# Design review: a minibinder against LolB

The target is the outer-membrane lipoprotein LolB from Acidobacteriota, and the sequence used may cover only one domain of it. The site is a stretch of β-strands with an adjoining loop, where glycines and nonpolar side chains lie among charged residues.

Target sequence: MPLQAPPPVVAPAPAAPVRAQYGWGYAGADGEGVGTLSLLMEAASGKLILELHAPGERLLLLEGDAASGYRLQVPRQKLDQRATYLSQLPLPFLPQVLSVEGLLHLLRTGEGTGVSILKKDAQGPLKLHWRGKDARGKDQQVWLDRKRWEGK

Starting binder, 69 residues: MKLMNKTEIIEMFIDLSDRYMKAKTAEEMEKVHKEINEAMMRVDKKKYPSLAGSYEKLKGMLEQKMREN

The target's strands contribute Gly23, Trp24, Gly25, Ala27, Glu32, Gly33, Val34, Trp143, Asp145, Lys147 and Arg148, among others, and the loop contributes Pro55 and Gly56. The binder faces them with helices 1 and 3.

All structures and rankings here are computed predictions, and none has been tested by experiment. Each round mutates the current lead, meaning the best design so far, and a mutation is carried forward only if the variant ranks higher.

## Round 1: Y48E

Binder Tyr48 sits in a loop and only grazes target Glu32. With glutamate there, the design ranks far lower. The new carboxylate lies near that of Glu32, and binder Leu51 loses contact with target Gly33 and Val34. Repulsion between the acids probably disturbs the neighbouring packing.

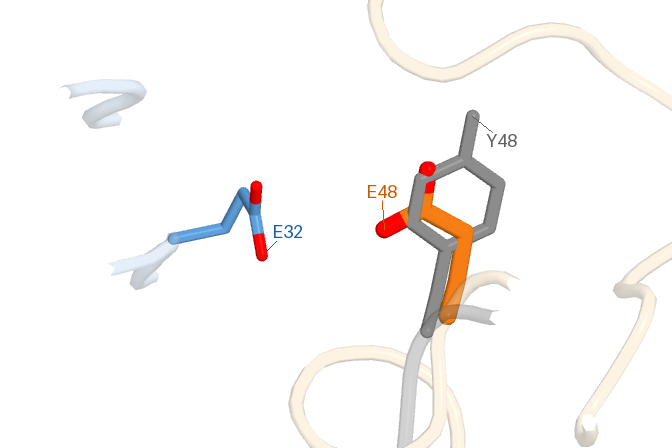
Y48E beside target Glu32, with the old side chain in gray, the new one in orange and the target's residues in blue. Dashes in these pictures mark polar contacts in a single prediction; the discussion ignores those that don't recur across predictions.

## Round 2: E11Y

Glu11, on binder helix 1, rests against target Trp143. The tyrosine variant ranks lower, even though its ring keeps Trp143 and also reaches target Leu118 and Lys127. The added contacts do not explain the drop, though an acid may simply suit the surroundings of Lys127 better.

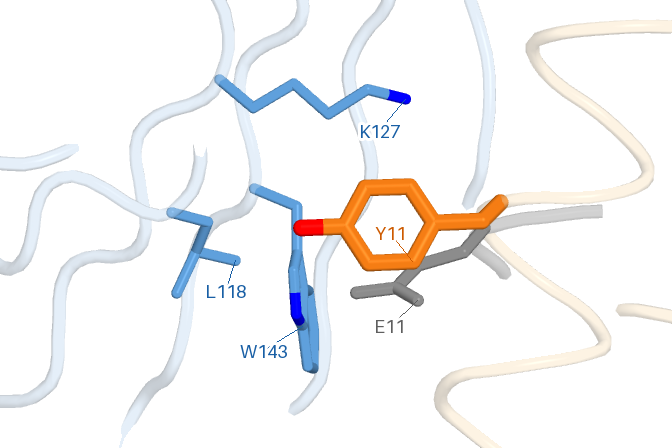
E11Y with target Leu118, Lys127 and Trp143.

## Round 3: L51G

Leu51, on binder helix 3, lies across target Glu32, Gly33 and Val34. Glycine in its place ranks far lower, and the binder can no longer be placed with confidence. Removing the side chain probably leaves this strand uncovered, and glycine may also loosen the helix.

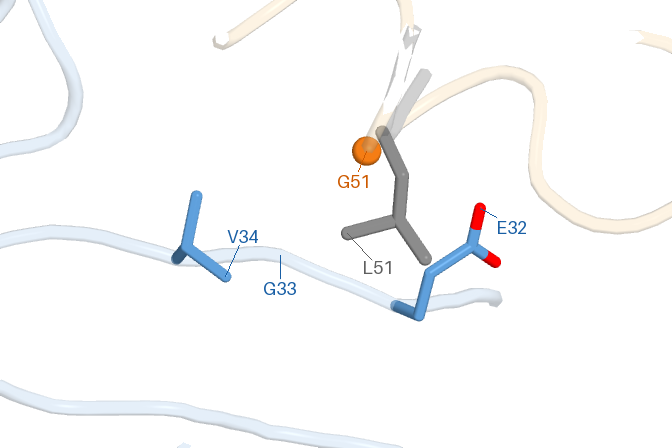
L51G with target Glu32, Gly33 and Val34.

## Round 4: I14T

From helix 1, binder Ile14 contacts target Gly23, Trp24 and Asp145. The mutation to threonine ranks far lower. Thr14 keeps Gly23 and forms a hydrogen bond to Asp145, but loses Trp24. Since glycine offers no side chain to meet it, the binder likely needs isoleucine's full nonpolar reach here.

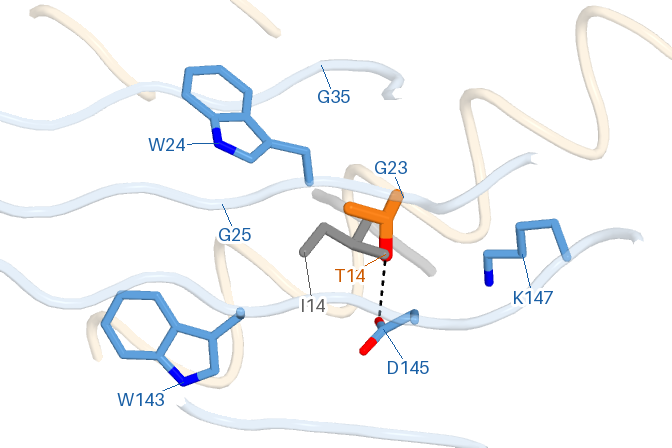
I14T among target residues including Gly23, Trp24 and Asp145.

## Round 5: K57E

Binder Lys57, on helix 3, leans on Pro55 in the target's loop. Reversing its charge gives a design that ranks lower. Glu57 still touches Pro55, so the contacts leave the result unexplained; lysine's longer chain or its positive charge may matter.

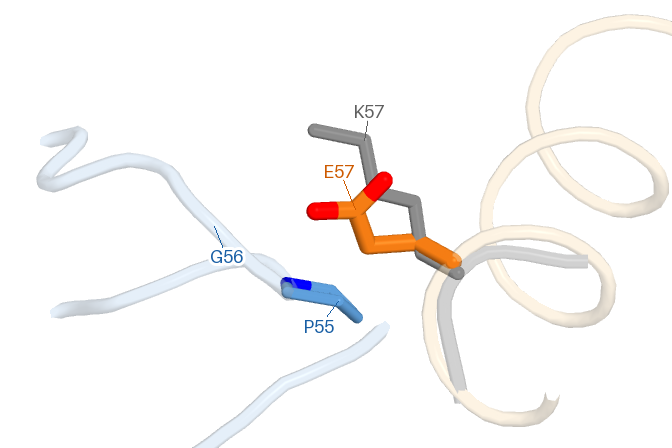
K57E next to target Pro55 and Gly56.

## Round 6: K6Q

Lys6, on binder helix 1, lies against target Glu32 and forms a salt bridge with it. Glutamine ranks lower than the current lead. It leaves Glu32, hydrogen-bonds to target Gln141 and touches target Trp143. These neutral contacts apparently do not make up for the lost charge pair.

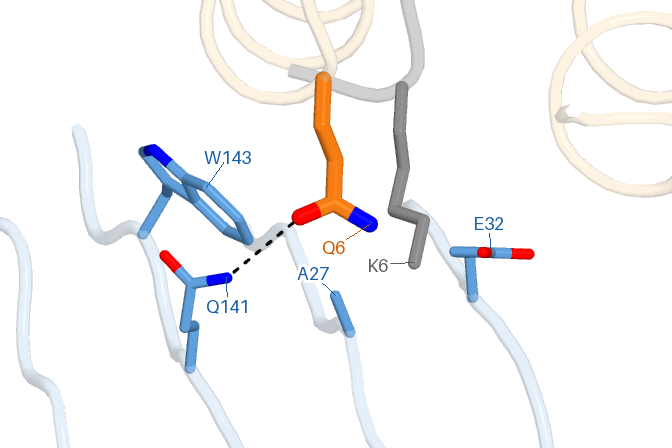
K6Q with target Ala27, Glu32, Gln141 and Trp143.

## Round 7: L51V

Valine replaces binder Leu51, which spans target Glu32, Gly33 and Val34. The result ranks far lower. Val51 reaches only Glu32, while binder Lys6 gains contact with target Ala27 and binder Tyr48 settles against Glu32. Being nonpolar seems insufficient at position 51 without the length to cover Gly33 and Val34.

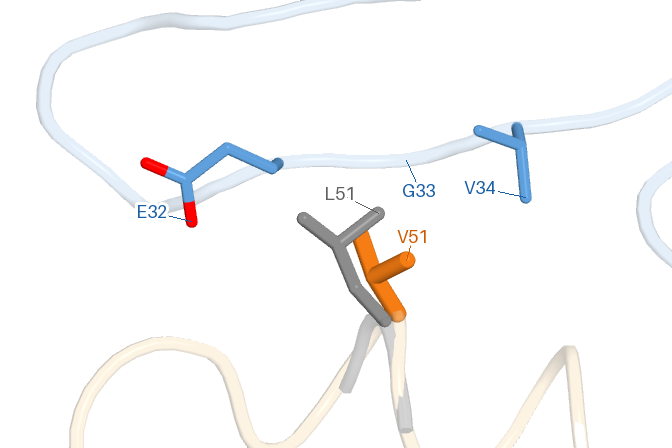
L51V against target Glu32, Gly33 and Val34.

## Round 8: T7M

Binder Thr7, on helix 1, sits against target Trp143. The design ranks lower with methionine, which makes only glancing contact with the tryptophan despite being longer. A compact side chain may fit more easily beside this ring.

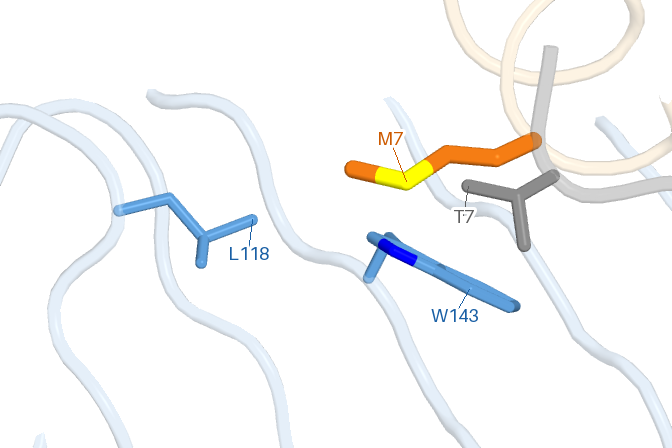
T7M with target Leu118 and Trp143.

## Round 9: I14V

This mutation trims one carbon from binder Ile14, the partner of target Gly23, Trp24 and Asp145. The variant ranks far lower, and the prediction settles on no reliable arrangement of the complex. Valine is about the size of threonine but nonpolar, which suggests that shortening this side chain is costly even without added polarity.

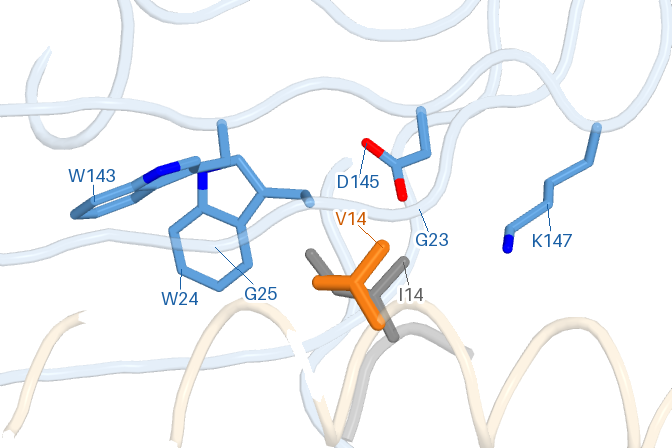
I14V with nearby target residues, including Gly23, Trp24 and Asp145.

## Round 10: I10W

Ile10, on binder helix 1, nestles among target Gly25, Val34 and Trp143. Tryptophan here ranks far lower and leaves the binder's position uncertain. The indole ring is probably too large for the space between Val34 and Trp143.

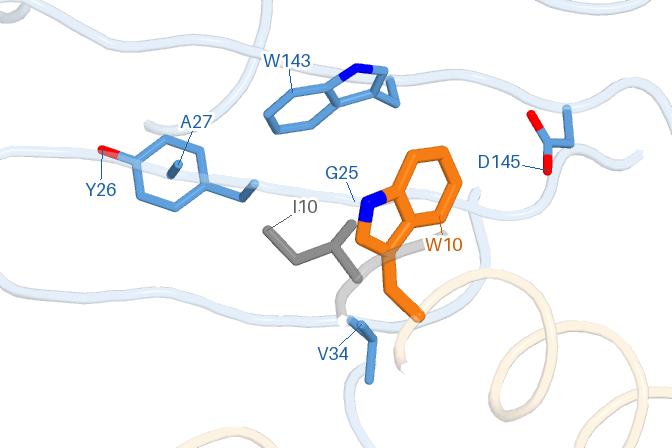
I10W amid target residues including Gly25, Val34 and Trp143.

## Round 11: I10E

Glutamate now takes the place of binder Ile10 against target Gly25, Val34 and Trp143. It too ranks far lower, with no dependable model of the complex. Burying a charge in this largely nonpolar spot is the likely cost, so both size and chemistry seem to matter at position 10.

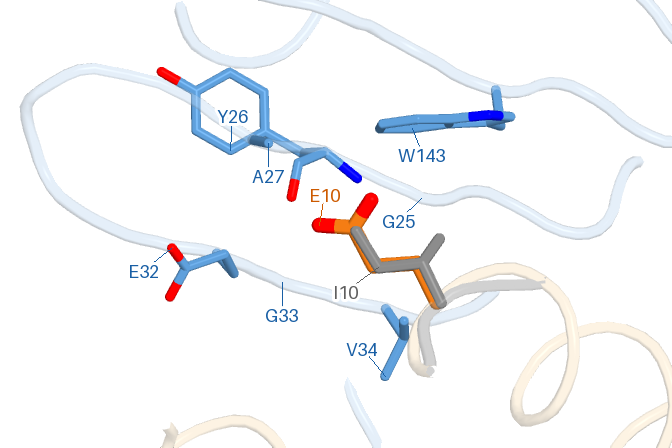
I10E laid onto the current lead's pose, with target residues including Gly25, Val34 and Trp143.

## Round 12: D18E

Further along helix 1, binder Asp18 touches target Lys147. Lengthening it to glutamate ranks lower. The charge and the Lys147 contact both remain, so there is no clear structural explanation, although a more flexible side chain may cost more to hold in place.

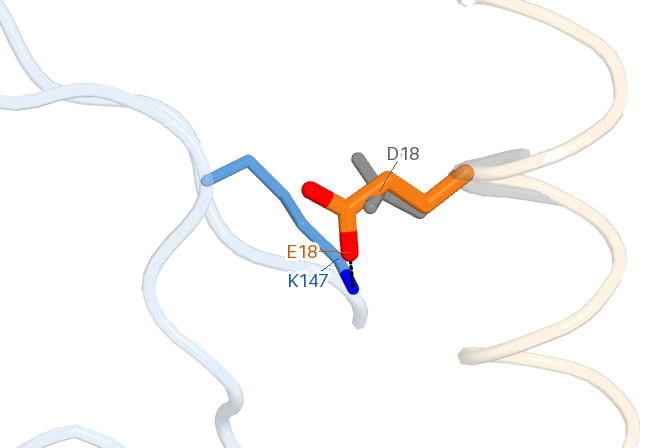
D18E beside target Lys147.

## Round 13: K22Q

Binder Lys22, on helix 1, has no consistent contact with the target. The glutamine variant ranks higher and becomes the current lead. Gln22 brushes target Arg148, and binder Asp15 gains a salt bridge with target Lys147. Removing a positive charge plausibly lets this part of the helix sit more comfortably by those basic residues.

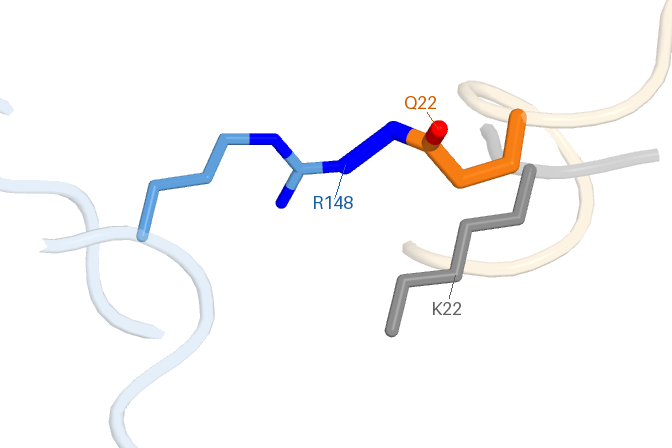
K22Q beside target Arg148.

## Round 14: K6R

With K22Q in place, arginine replaces binder Lys6, the salt-bridge partner of target Glu32. This design ranks higher, so the current lead now carries K6R/K22Q. Arg6 keeps both the contact and the salt bridge with Glu32 and extends to target Ala27. Binder Asp15 also no longer lies near the like charge of target Asp145. Arginine probably helps by covering more surface while preserving the charge pair that glutamine gives up.

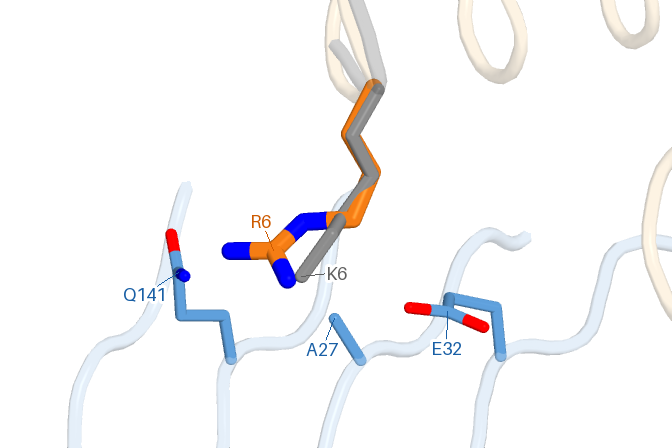
K6R with target Ala27, Glu32 and Gln141.

## Round 15: F13L

Phe13, on binder helix 1, bridges Val34 on the target's strand and Pro55 in its loop. Leucine ranks lower, and it keeps only Val34. Binder Arg6, Thr7 and Glu11 gain contacts with target Trp143, but Arg6 no longer lies against target Glu32. Binder Asp18 also loses the salt bridge it makes with target Arg148 in the current lead, and binder Leu51 loses target Gly33. Without the ring, the binder appears to shift toward Trp143.

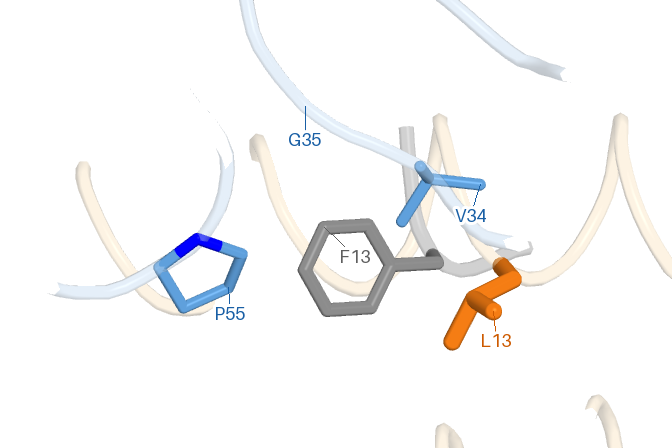
F13L with target Val34, Gly35 and Pro55.

## Round 16: I14V

Valine is tried again, this time in the K6R/K22Q lead, where binder Ile14 still meets target Gly23, Trp24 and Asp145. Once more it ranks far lower. Val14 holds Gly23 and Asp145 but loses Trp24, as threonine does, which supports the idea that isoleucine's extra reach matters.

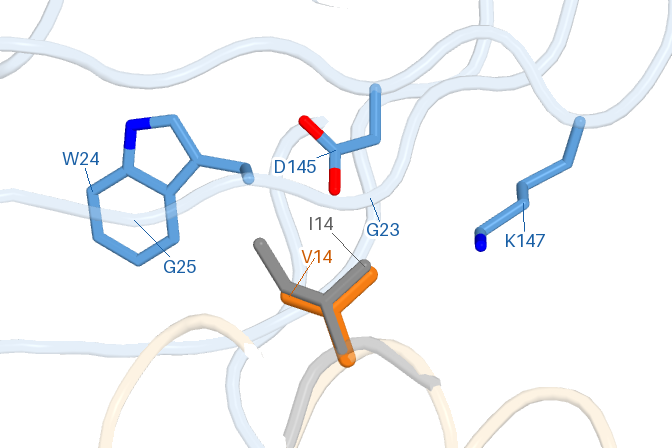
I14V with target Gly23, Trp24, Gly25, Asp145 and Lys147.

## Round 17: F13M

Methionine replaces binder Phe13 between target Val34 and Pro55. The design ranks far lower than the current lead. Met13 touches only Val34, which binder Ile14 now also contacts. Binder Arg6 stops resting on target Ala27 and Glu32, and the salt bridge from binder Asp18 to target Arg148 disappears. Both replacements for Phe13 lose Pro55, suggesting that the rigid ring helps position the whole helix.

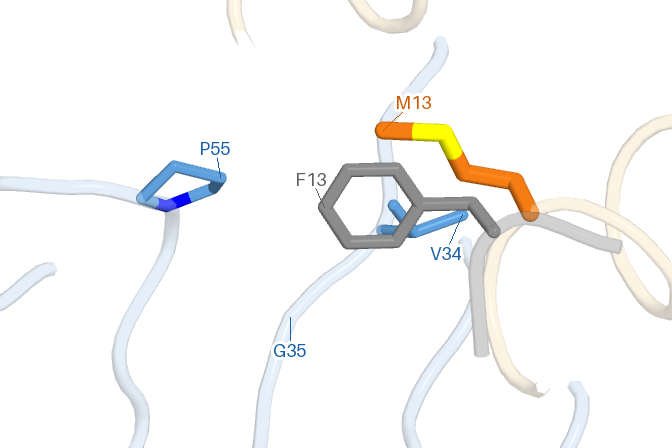
F13M near target Val34, Gly35 and Pro55.

## Round 18: L51R

This mutation puts arginine where binder Leu51 covers target Glu32, Gly33 and Val34. It ranks far lower, and no trustworthy placement of the binder emerges. Although Glu32 offers an opposite charge, a long, charged side chain is probably a poor substitute for leucine's close nonpolar fit.

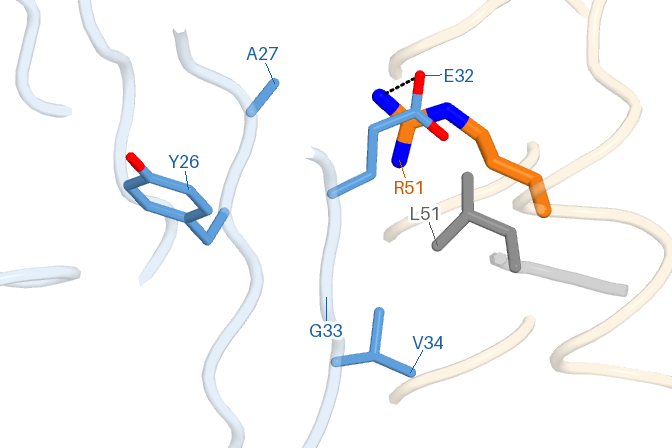
L51R with target Tyr26, Ala27, Glu32, Gly33 and Val34.

## Round 19: K57P

Binder Lys57, in contact with target Pro55, becomes proline. The variant ranks far lower. Pro57 still touches Pro55, but binder Met61 loses that residue and binder Leu51 loses target Val34, while binder Arg6 trades target Ala27 for Trp143. Proline cannot donate a backbone hydrogen bond and likely distorts helix 3, with effects across the interface.

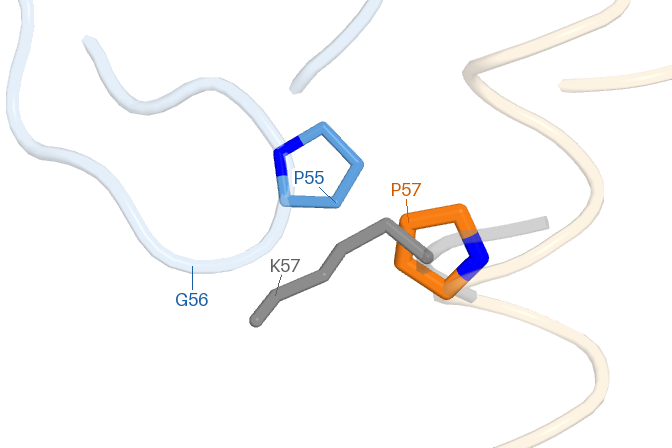
K57P next to target Pro55 and Gly56.

## The final design and what the target wants

The best design is K6R/K22Q. It ranks far higher than the starting binder, and its interface is predicted with confidence.

Final sequence: MKLMNRTEIIEMFIDLSDRYMQAKTAEEMEKVHKEINEAMMRVDKKKYPSLAGSYEKLKGMLEQKMREN

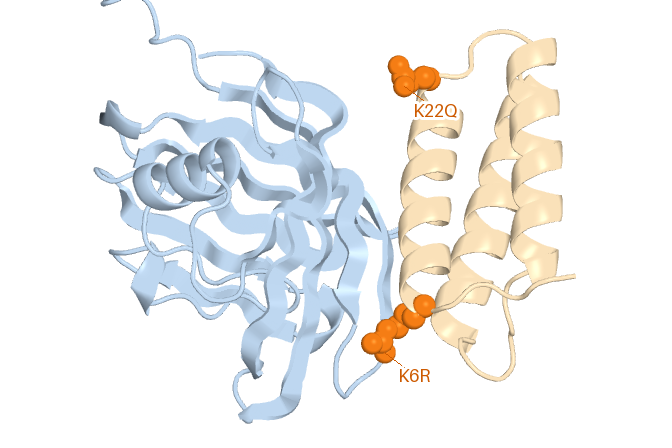
The whole final complex, with the target in pale blue, the binder in pale orange and the side chains changed by K6R/K22Q as orange spheres.

The predictions favor a closely fitted nonpolar core over the target's glycine-rich strands. Binder Ile10 fits against target Val34 and Trp143, and binder Phe13 links target Val34 to Pro55. Binder Ile14 reaches target Gly23, Trp24 and Asp145, while binder Leu51 covers target Glu32 through Val34. Every replacement tried at these positions ranks lower, nearly always by a wide margin. That argues for isoleucine at 10 and 14, an aromatic ring at 13 and leucine at 51.

Around this core, the predictions favor side chains that suit the local charge. Binder position 6 does best with arginine, facing target Glu32 and Ala27, and position 22 prefers neutral glutamine to lysine beside target Arg148. Binder Glu11 and Asp18 are worth keeping, since in the final model they form salt bridges with target Lys127 and Arg148, respectively. Binder Lys57 and Met61 both meet target Pro55 and probably depend on an intact helix 3.

The changes to avoid in the binder are shorter side chains at 14 or 51, great bulk at 10, charge at 10 or 51, and loss of the ring at 13. The predictions also disfavor glutamate at 48 near target Glu32, glutamate or proline at 57, and methionine at 7. New contacts alone are a poor guide, as E11Y and K6Q both make them and still rank lower. The predicted gains come from modest changes at the edges of the interface that leave the core residues in place.